Interviewer: How does a small helical binder cover a patch where aromatic and aliphatic side chains lie among charges of both signs? The target is restriction endonuclease subunit R from Bacteroidia, possibly a single domain of it.

Target sequence: MTAFEPLALPAYNPRLRKGEDHNEIFDPVRKKWVVLTPEEWVRQHVINTLIAYQDVPPGLIAIEKGFKFNTRTYRADIVIYNTKRKPVLIVECKAPDVKISQTVFEQIFRYNLVLKVPFLWVTNGNTNYVAEIDYLSKSSKFLDALPVFKIMDAY

Starting binder, 87 residues: EEEEIAEAFYRKYRKDFPKITPEDKEDLVLFIYAFEFAPGGGEIAEILKRSFLERARRKGVEDPEAFFDEFLRILSDPEFLRELLEQ

A model of the two together, with the target as the first chain:
């Protein structure tokens, strides 16, 4: 079993198995085994953080959410909905060796043209940027911490 | 609104910068949207400014900083924005 390096995100004990040509990691949201890549390692840590530490109900997490804008199809890595069925958080996950640059921010802002969520999270597992968008005051800021679900559910 | 503003910017500058294409309007829509939420600057605005400057340079803008300053000036001033849309 290939062990990936620890991340700055909270550690946990993921379900791992060997497949025929690759290692796999269990995704508790999609309820299936997926190929374990460096980016998937980050994504699964993000999912665990959301469920275990931010109290997000797993049923409100959408993974690889597709949507259309004009003539293009976009796919957001992770979208969190609240109990009013509003999208409230977009997460963009990158592999740990990928430097978080302006192109990653462009990507997540492009998704937010459509979804218009109050919270954004860009991460490679070690560097984390969490932003809040205030549509009433037309302002944005980086946050020191992820919002808990109770805060997201208030939107 | 952002799409209308992006179209107006494209019409204003397409003759001066022939490397600018209709597809660049989608990037303009992104920047108009993003800078609406960063009117006084900040960390997010600085990240997106760098992206704007890189694109302007690749499109043959001789002074990308001056181009960016004009972009923000027009977006920030209702009179300049109205003049842009009325052209």
């Amino acid at each position: 079993m290939t062990a990936f390096e620890p991340l700055a995100l909270p550690a946990y004990n993921p379900r791992l198995r060997k497949g025929e040509d690759h290692n796999e990691i269990f995704d508790p949201v999609r309820k299936k085994w997926v190929v374990l890549t460096p980016e998937e390692w980050v994504r699964q840590h993000v999912i665990n953080t959301l469920i275990a530490y931010q109290d997000v109900p797993p049923g409100l997490i959408a993974i690889e959410k597709g949507f259309k804008f004009n003539t293009r199809t976009y796919r957001a890595d992770i979208v969190i909905y609240n109990t009013k069925r509003k999208p409230v958080l977009i997460v963009e996950c990158k592999a740990p060796d990928v430097k978080i640059s302006q192109t990653v921010f462009e990507q997540i802002f492009r998704y937010n043209l459509v979804l218009k969520v109050p919270f954004l999270w860009v991460t490679n597992g070690n560097t984390n940027y969490v932003a809040e968008i205030d549509y009433l005051s037309k302002s944005s800021k980086f946050l020191d911490a992820l919002p808990v679900f109770k805060i997201m559910d208030a939107y | 609104e952002e799409e209308e503003i992006a179209e107006a910017f494209y019409r204003k500058y397409r003759k001066d910068f022939p490397k600018i294409t209709p597809e660049d309007k989608e990037d303009l829509v992104l920047f108009i949207y993003a800078f609406e939420f960063a009117p006084g600057g900040g960390e997010i605005a600085e990240i997106l400014k760098r992206s704007f400057l890189e694109r302007a340079r690749r499109k043959g803008v001789e002074d990308p900083e001056a181009f960016f300053d004009e972009f923000l000036r027009i977006l920030s001033d209702p009179e300049f924005l109205r003049e842009l849309l009325e052209q």

Designer: It has to shield the oily surface while giving polar groups partners. Here that falls mostly to the binder's second and third helices. Every structure and binding effect we discuss is computed, not measured.

Interviewer: Take the first candidate, phenylalanine 37 to glutamine with serine 51 to arginine. Binder Phe37 rests against target Ile133, Tyr135 and Lys138, and Ser51 hydrogen-bonds to target Glu106. Does predicted binding rise?

Designer: No, it falls, and no reliable bound arrangement emerges. Lost hydrophobic contact or crowding by arginine could be responsible.

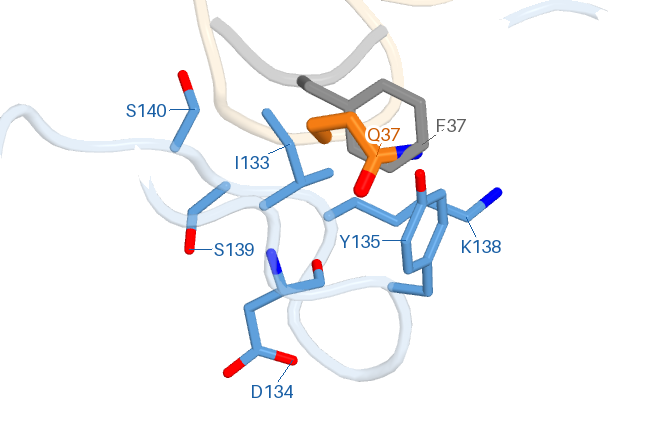
Phenylalanine 37 to glutamine, overlaid on the earlier complex near target Ile133 and Tyr135, with the old side chain gray, the new orange and target residues blue. Dashes in these pictures mark polar contacts in a single prediction; the text counts only contacts that most of the models share.

Interviewer: Binder Phe31, in the second helix, has no stable contact with the target. How would you characterise phenylalanine 31 to tryptophan?

Designer: Unfavourable: predicted binding suffers. The binder's placement becomes uncertain, which the contacts don't explain.

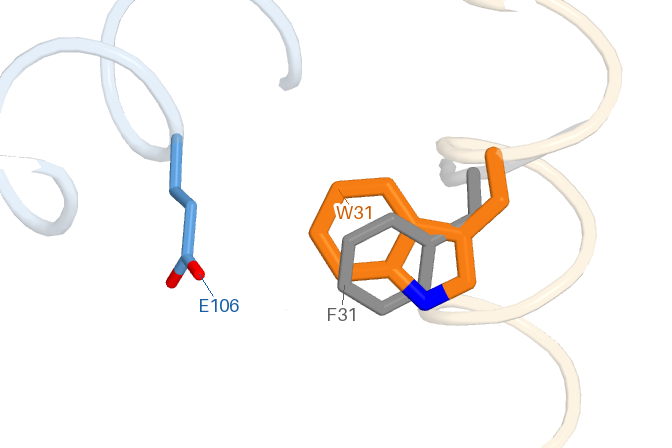
Phenylalanine 31 to tryptophan, near target Glu106.

Interviewer: What is expected from tyrosine 33 to glutamine with isoleucine 47 to methionine? Binder Tyr33 meets target Phe109 and Leu113 and hydrogen-bonds to Asn112 and Tyr135. Binder Ile47 sits against target Gln102, Phe105 and Phe142.

Designer: Probably diminished binding, with no convincing complex. Both swaps put flexible chains in place of stiffer ones, and either might loosen the fit.

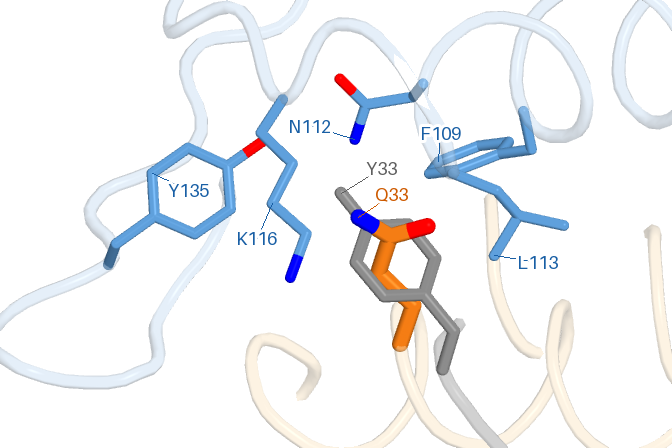
Tyrosine 33 to glutamine, beside target Phe109, Asn112, Leu113 and Tyr135.

Interviewer: Binder Glu36 forms a salt bridge with target Lys138, and binder Arg55 forms one with Glu106, close to target Arg110. After glutamate 36 to glutamine and arginine 55 to histidine, does it attach better?

Designer: Yes, it is predicted to, and this becomes the running best. Gln36 hydrogen-bonds to Lys138, and His55 to Glu106. Easing repulsion from Arg110 may help, though neither swap is tested alone.

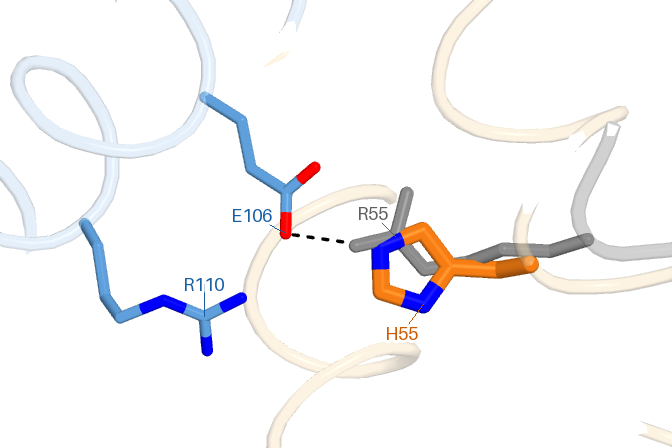
Arginine 55 to histidine, with target Glu106 and Arg110.

Interviewer: Binder Pro39, in a loop, grazes target Lys138 and Ser139. Does modelled binding rise with proline 39 to arginine?

Designer: Yes, it rises, and the swap is kept. Arg39 makes no lasting target contact in this candidate, so the reason is unclear.

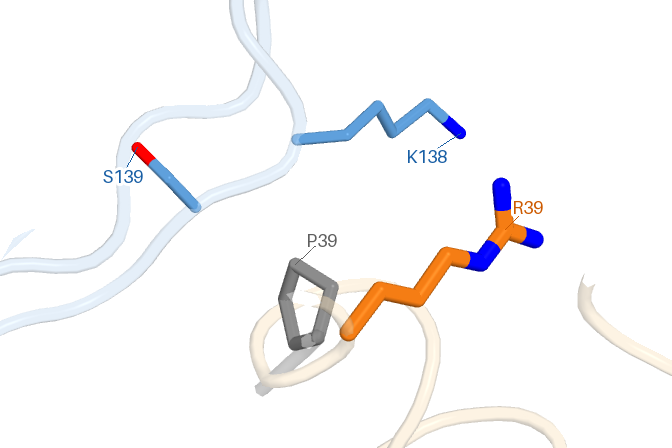
Proline 39 to arginine, near target Lys138 and Ser139.

Interviewer: What is the effect of isoleucine 47 to valine, in the third helix, facing target Gln102, Phe105 and Phe142?

Designer: Very unfavourable: predicted binding suffers badly. Valine still reaches Gln102 and Phe105 but loses Phe142. Being a carbon shorter, it probably leaves a gap against that ring.

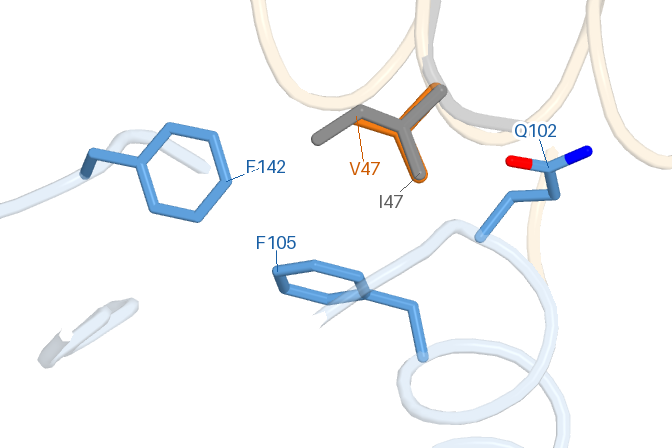
Isoleucine 47 to valine, among target Gln102, Phe105 and Phe142.

Interviewer: Binder Leu30 lies against target Glu106, Phe109, Arg110 and Leu113. What is expected of leucine 30 to tyrosine?

Designer: Probably improved binding, making this the running best. Tyr30 keeps the same neighbours, and binder Ser51 gains a hydrogen bond to the backbone of target Gln102, though binder Tyr33 loses its bonds to Asn112. A broad ring with a polar tip plausibly suits this partly oily, partly charged surface.

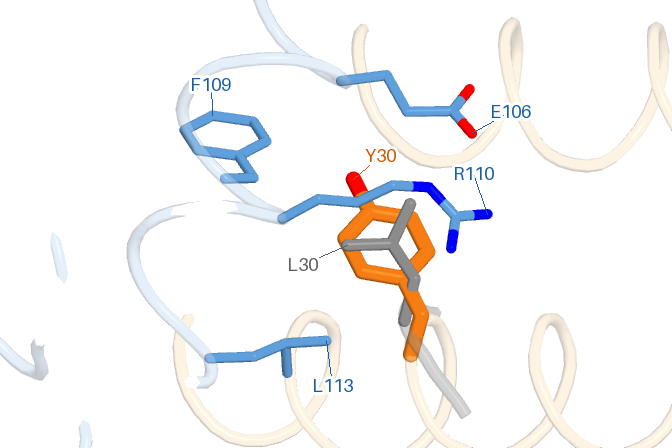
Leucine 30 to tyrosine, against target Glu106, Phe109, Arg110 and Leu113.

Interviewer: Now phenylalanine 31 to tryptophan with phenylalanine 37 to valine. Binder Phe31 has no regular partner, while Phe37 touches target Ile133, Tyr135, Lys138 and Ser139 and bonds through its backbone to Ser140. Does this attach better?

Designer: No, about as before in the prediction, so neither is kept. Trp31 reaches target Glu106. Val37 retains Ile133, Tyr135 and the Ser140 bonds and adds Phe109, but binder Gln36 loses its bond to Lys138. Gains and losses may cancel.

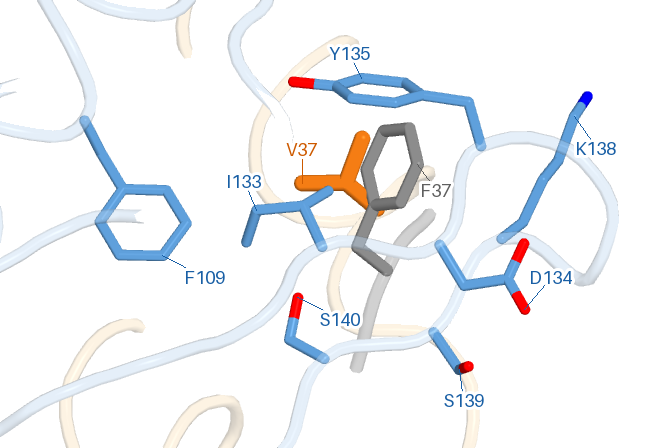
Phenylalanine 37 to valine, near target Phe109, Ile133, Tyr135 and Ser140.

Interviewer: Binder Glu43 and Ile47 both touch target Phe142. Does predicted binding rise with glutamate 43 to leucine and isoleucine 47 to arginine?

Designer: No, it falls sharply, and the binder finds no dependable placement. A charge pushed among aromatic rings is the likelier culprit, but the leucine can't be ruled out.

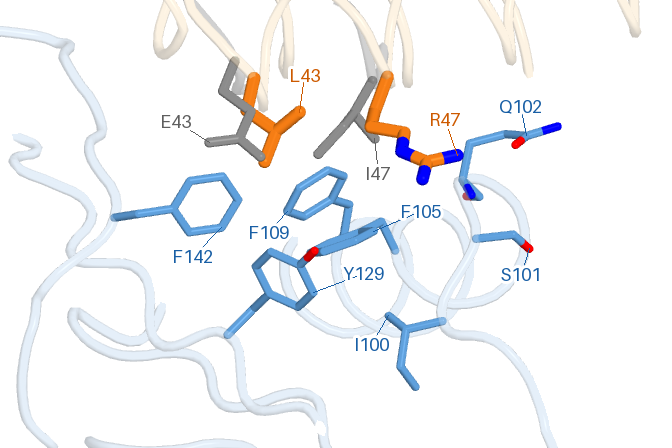
Isoleucine 47 to arginine and glutamate 43 to leucine, overlaid on the earlier complex near target Phe105, Phe109 and Phe142.

Interviewer: How would you characterise isoleucine 47 to valine now that the binder carries Tyr30? The isoleucine still meets target Gln102, Phe105 and Phe142.

Designer: Strongly unfavourable: modelled binding suffers again. The Phe142 contact disappears, and binder Tyr33 regaining a bond to target Asn112 doesn't compensate. Reach seems to matter at position 47.

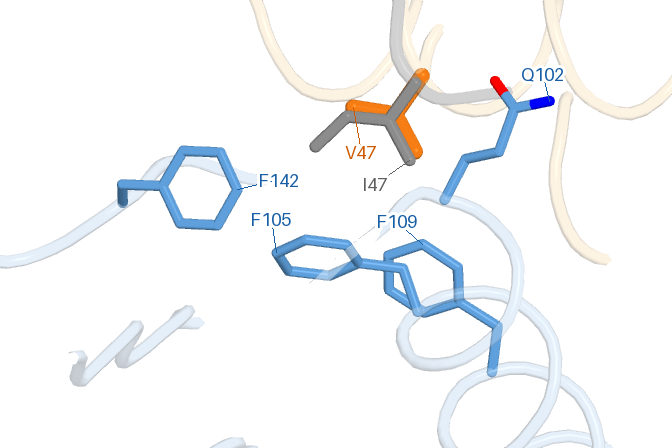
Isoleucine 47 to valine, with target Gln102, Phe105, Phe109 and Phe142.

Interviewer: Next come isoleucine 20 to methionine, glutamate 23 to arginine, phenylalanine 31 to tryptophan and phenylalanine 37 to valine. Of these binder residues, only Phe37 consistently touches the target, around Ile133 and Tyr135. What is the expected outcome?

Designer: Probably improved binding, and all four enter the running best. Met20, in a loop, makes no stable contact, while Arg23 lies against target Arg72 despite their like charges. Trp31 brushes target Glu106 and Arg110, and Val37 adds Phe109. Since the last two swaps together were neutral, the first two apparently tip the balance, singly or jointly, though the contacts don't show how.

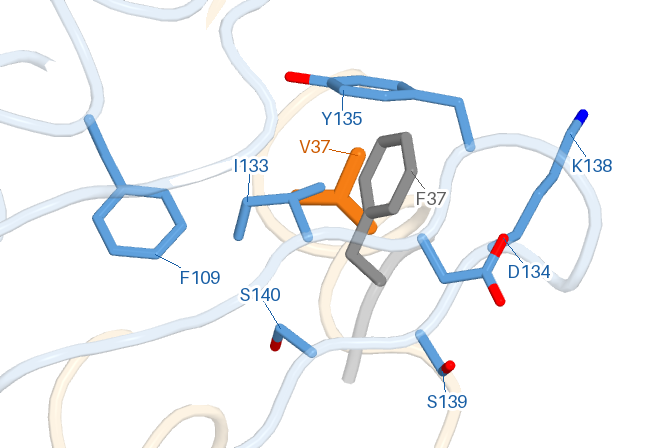
Phenylalanine 37 to valine, beside target Phe109, Ile133, Tyr135 and Ser140.

Interviewer: Glu1, at the binder's tip, forms a salt bridge with target Lys138. Does glutamate 1 to aspartate make it attach better?

Designer: No, it is predicted to attach less well. The bridge is gone, presumably because aspartate holds the same charge on too short an arm.

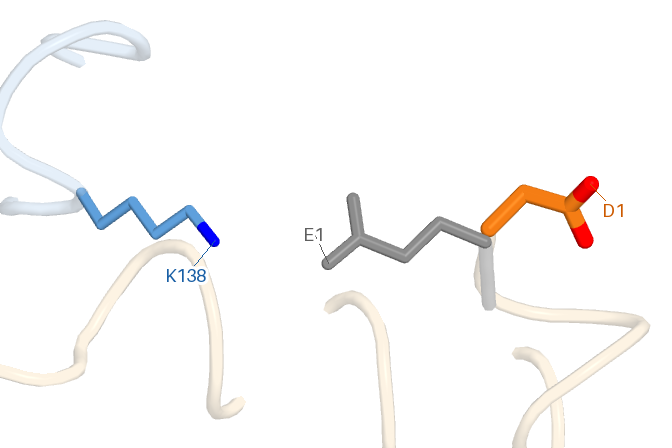
Glutamate 1 to aspartate, near target Lys138.

Interviewer: Binder Glu2, in the first helix, only skims target Lys116. Does computed binding rise with glutamate 2 to aspartate?

Designer: No, it falls. Both Asp2 and binder Tyr33 end up out of touch with Lys116. Shorter reach may be the cause, though the original contact was faint.

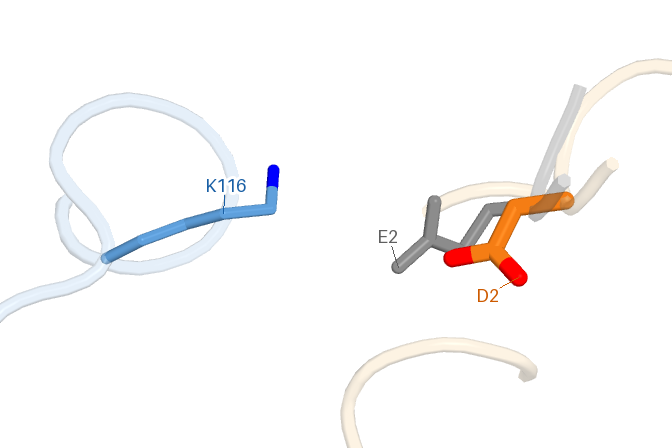
Glutamate 2 to aspartate, near target Lys116.

Interviewer: In the running best, binder Arg39 now lies along target Lys138, their backbones hydrogen-bonded. What is the effect of arginine 39 to tyrosine?

Designer: Very unfavourable: predicted binding suffers greatly. Tyr39 only brushes Lys138 and Ser139, and the backbone bond is lost. Arginine may allow a loop shape that tyrosine and proline disfavour, even beside another positive charge.

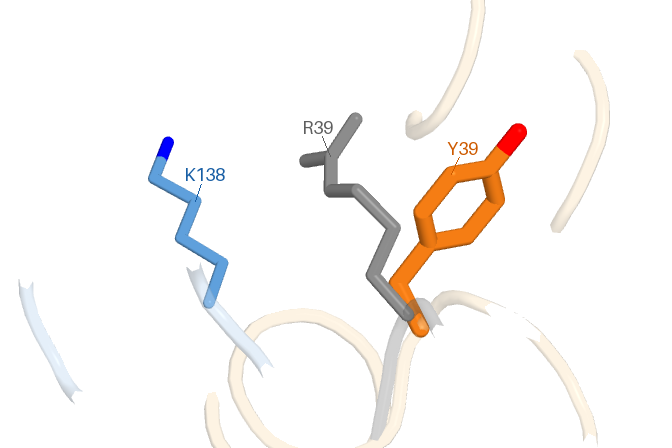
Arginine 39 to tyrosine, beside target Lys138.

Interviewer: Binder Tyr33 touches target Phe109, Asn112, Leu113 and Lys116, again hydrogen-bonding to Asn112 and Tyr135. What is expected from tyrosine 33 to phenylalanine?

Designer: Probably much diminished binding. The ring stays against Asn112, Leu113, Lys116 and Tyr135, but loses Phe109 and the hydrogen bonds. Only the hydroxyl is removed, so it likely anchors the ring.

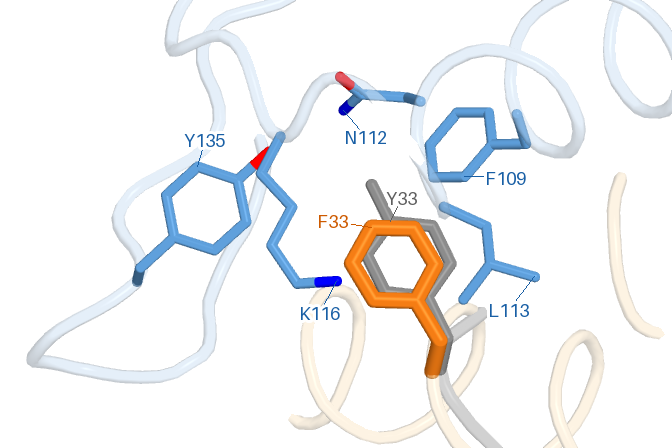
Tyrosine 33 to phenylalanine, among target Phe109, Asn112, Leu113, Lys116 and Tyr135.

Interviewer: Which design is best overall?

Designer: The one carrying Met20, Arg23, Tyr30, Trp31, Gln36, Val37, Arg39 and His55. It is predicted to bind far better than the starting design, with a confidently modelled interface.

Final sequence: EEEEIAEAFYRKYRKDFPKMTPRDKEDLVYWIYAFQVARGGGEIAEILKRSFLEHARRKGVEDPEAFFDEFLRILSDPEFLRELLEQ

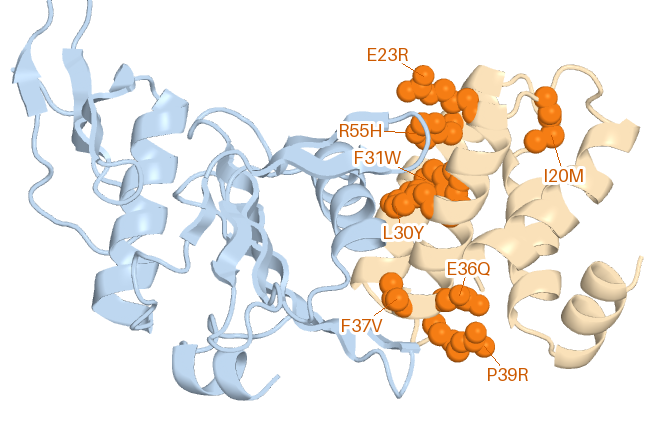
The final complex, with the target pale blue, the binder pale orange and side chains that differ from the start as orange spheres.

Interviewer: So what does this target want from a binder?

Designer: The predictions favour a hydrophobic centre, with binder Tyr30, Val37, Ile44 and Leu48 around target Phe109, and isoleucine at 47 spanning Phe105 and Phe142. They favour tyrosine at 33, with its hydroxyl available to target Asn112 and Tyr135, and arginine at 39, where the binder's backbone pairs with Lys138.

Around that centre, binder Glu26 and Asp27 pair with the target's arginines, and Ser51 and His55 hydrogen-bond to Glu106, though none of these is tested alone. The predictions discourage shortening the glutamates at binder positions 1 and 2, removing the hydroxyl at 33, placing tyrosine at 39, and shrinking or probably charging position 47.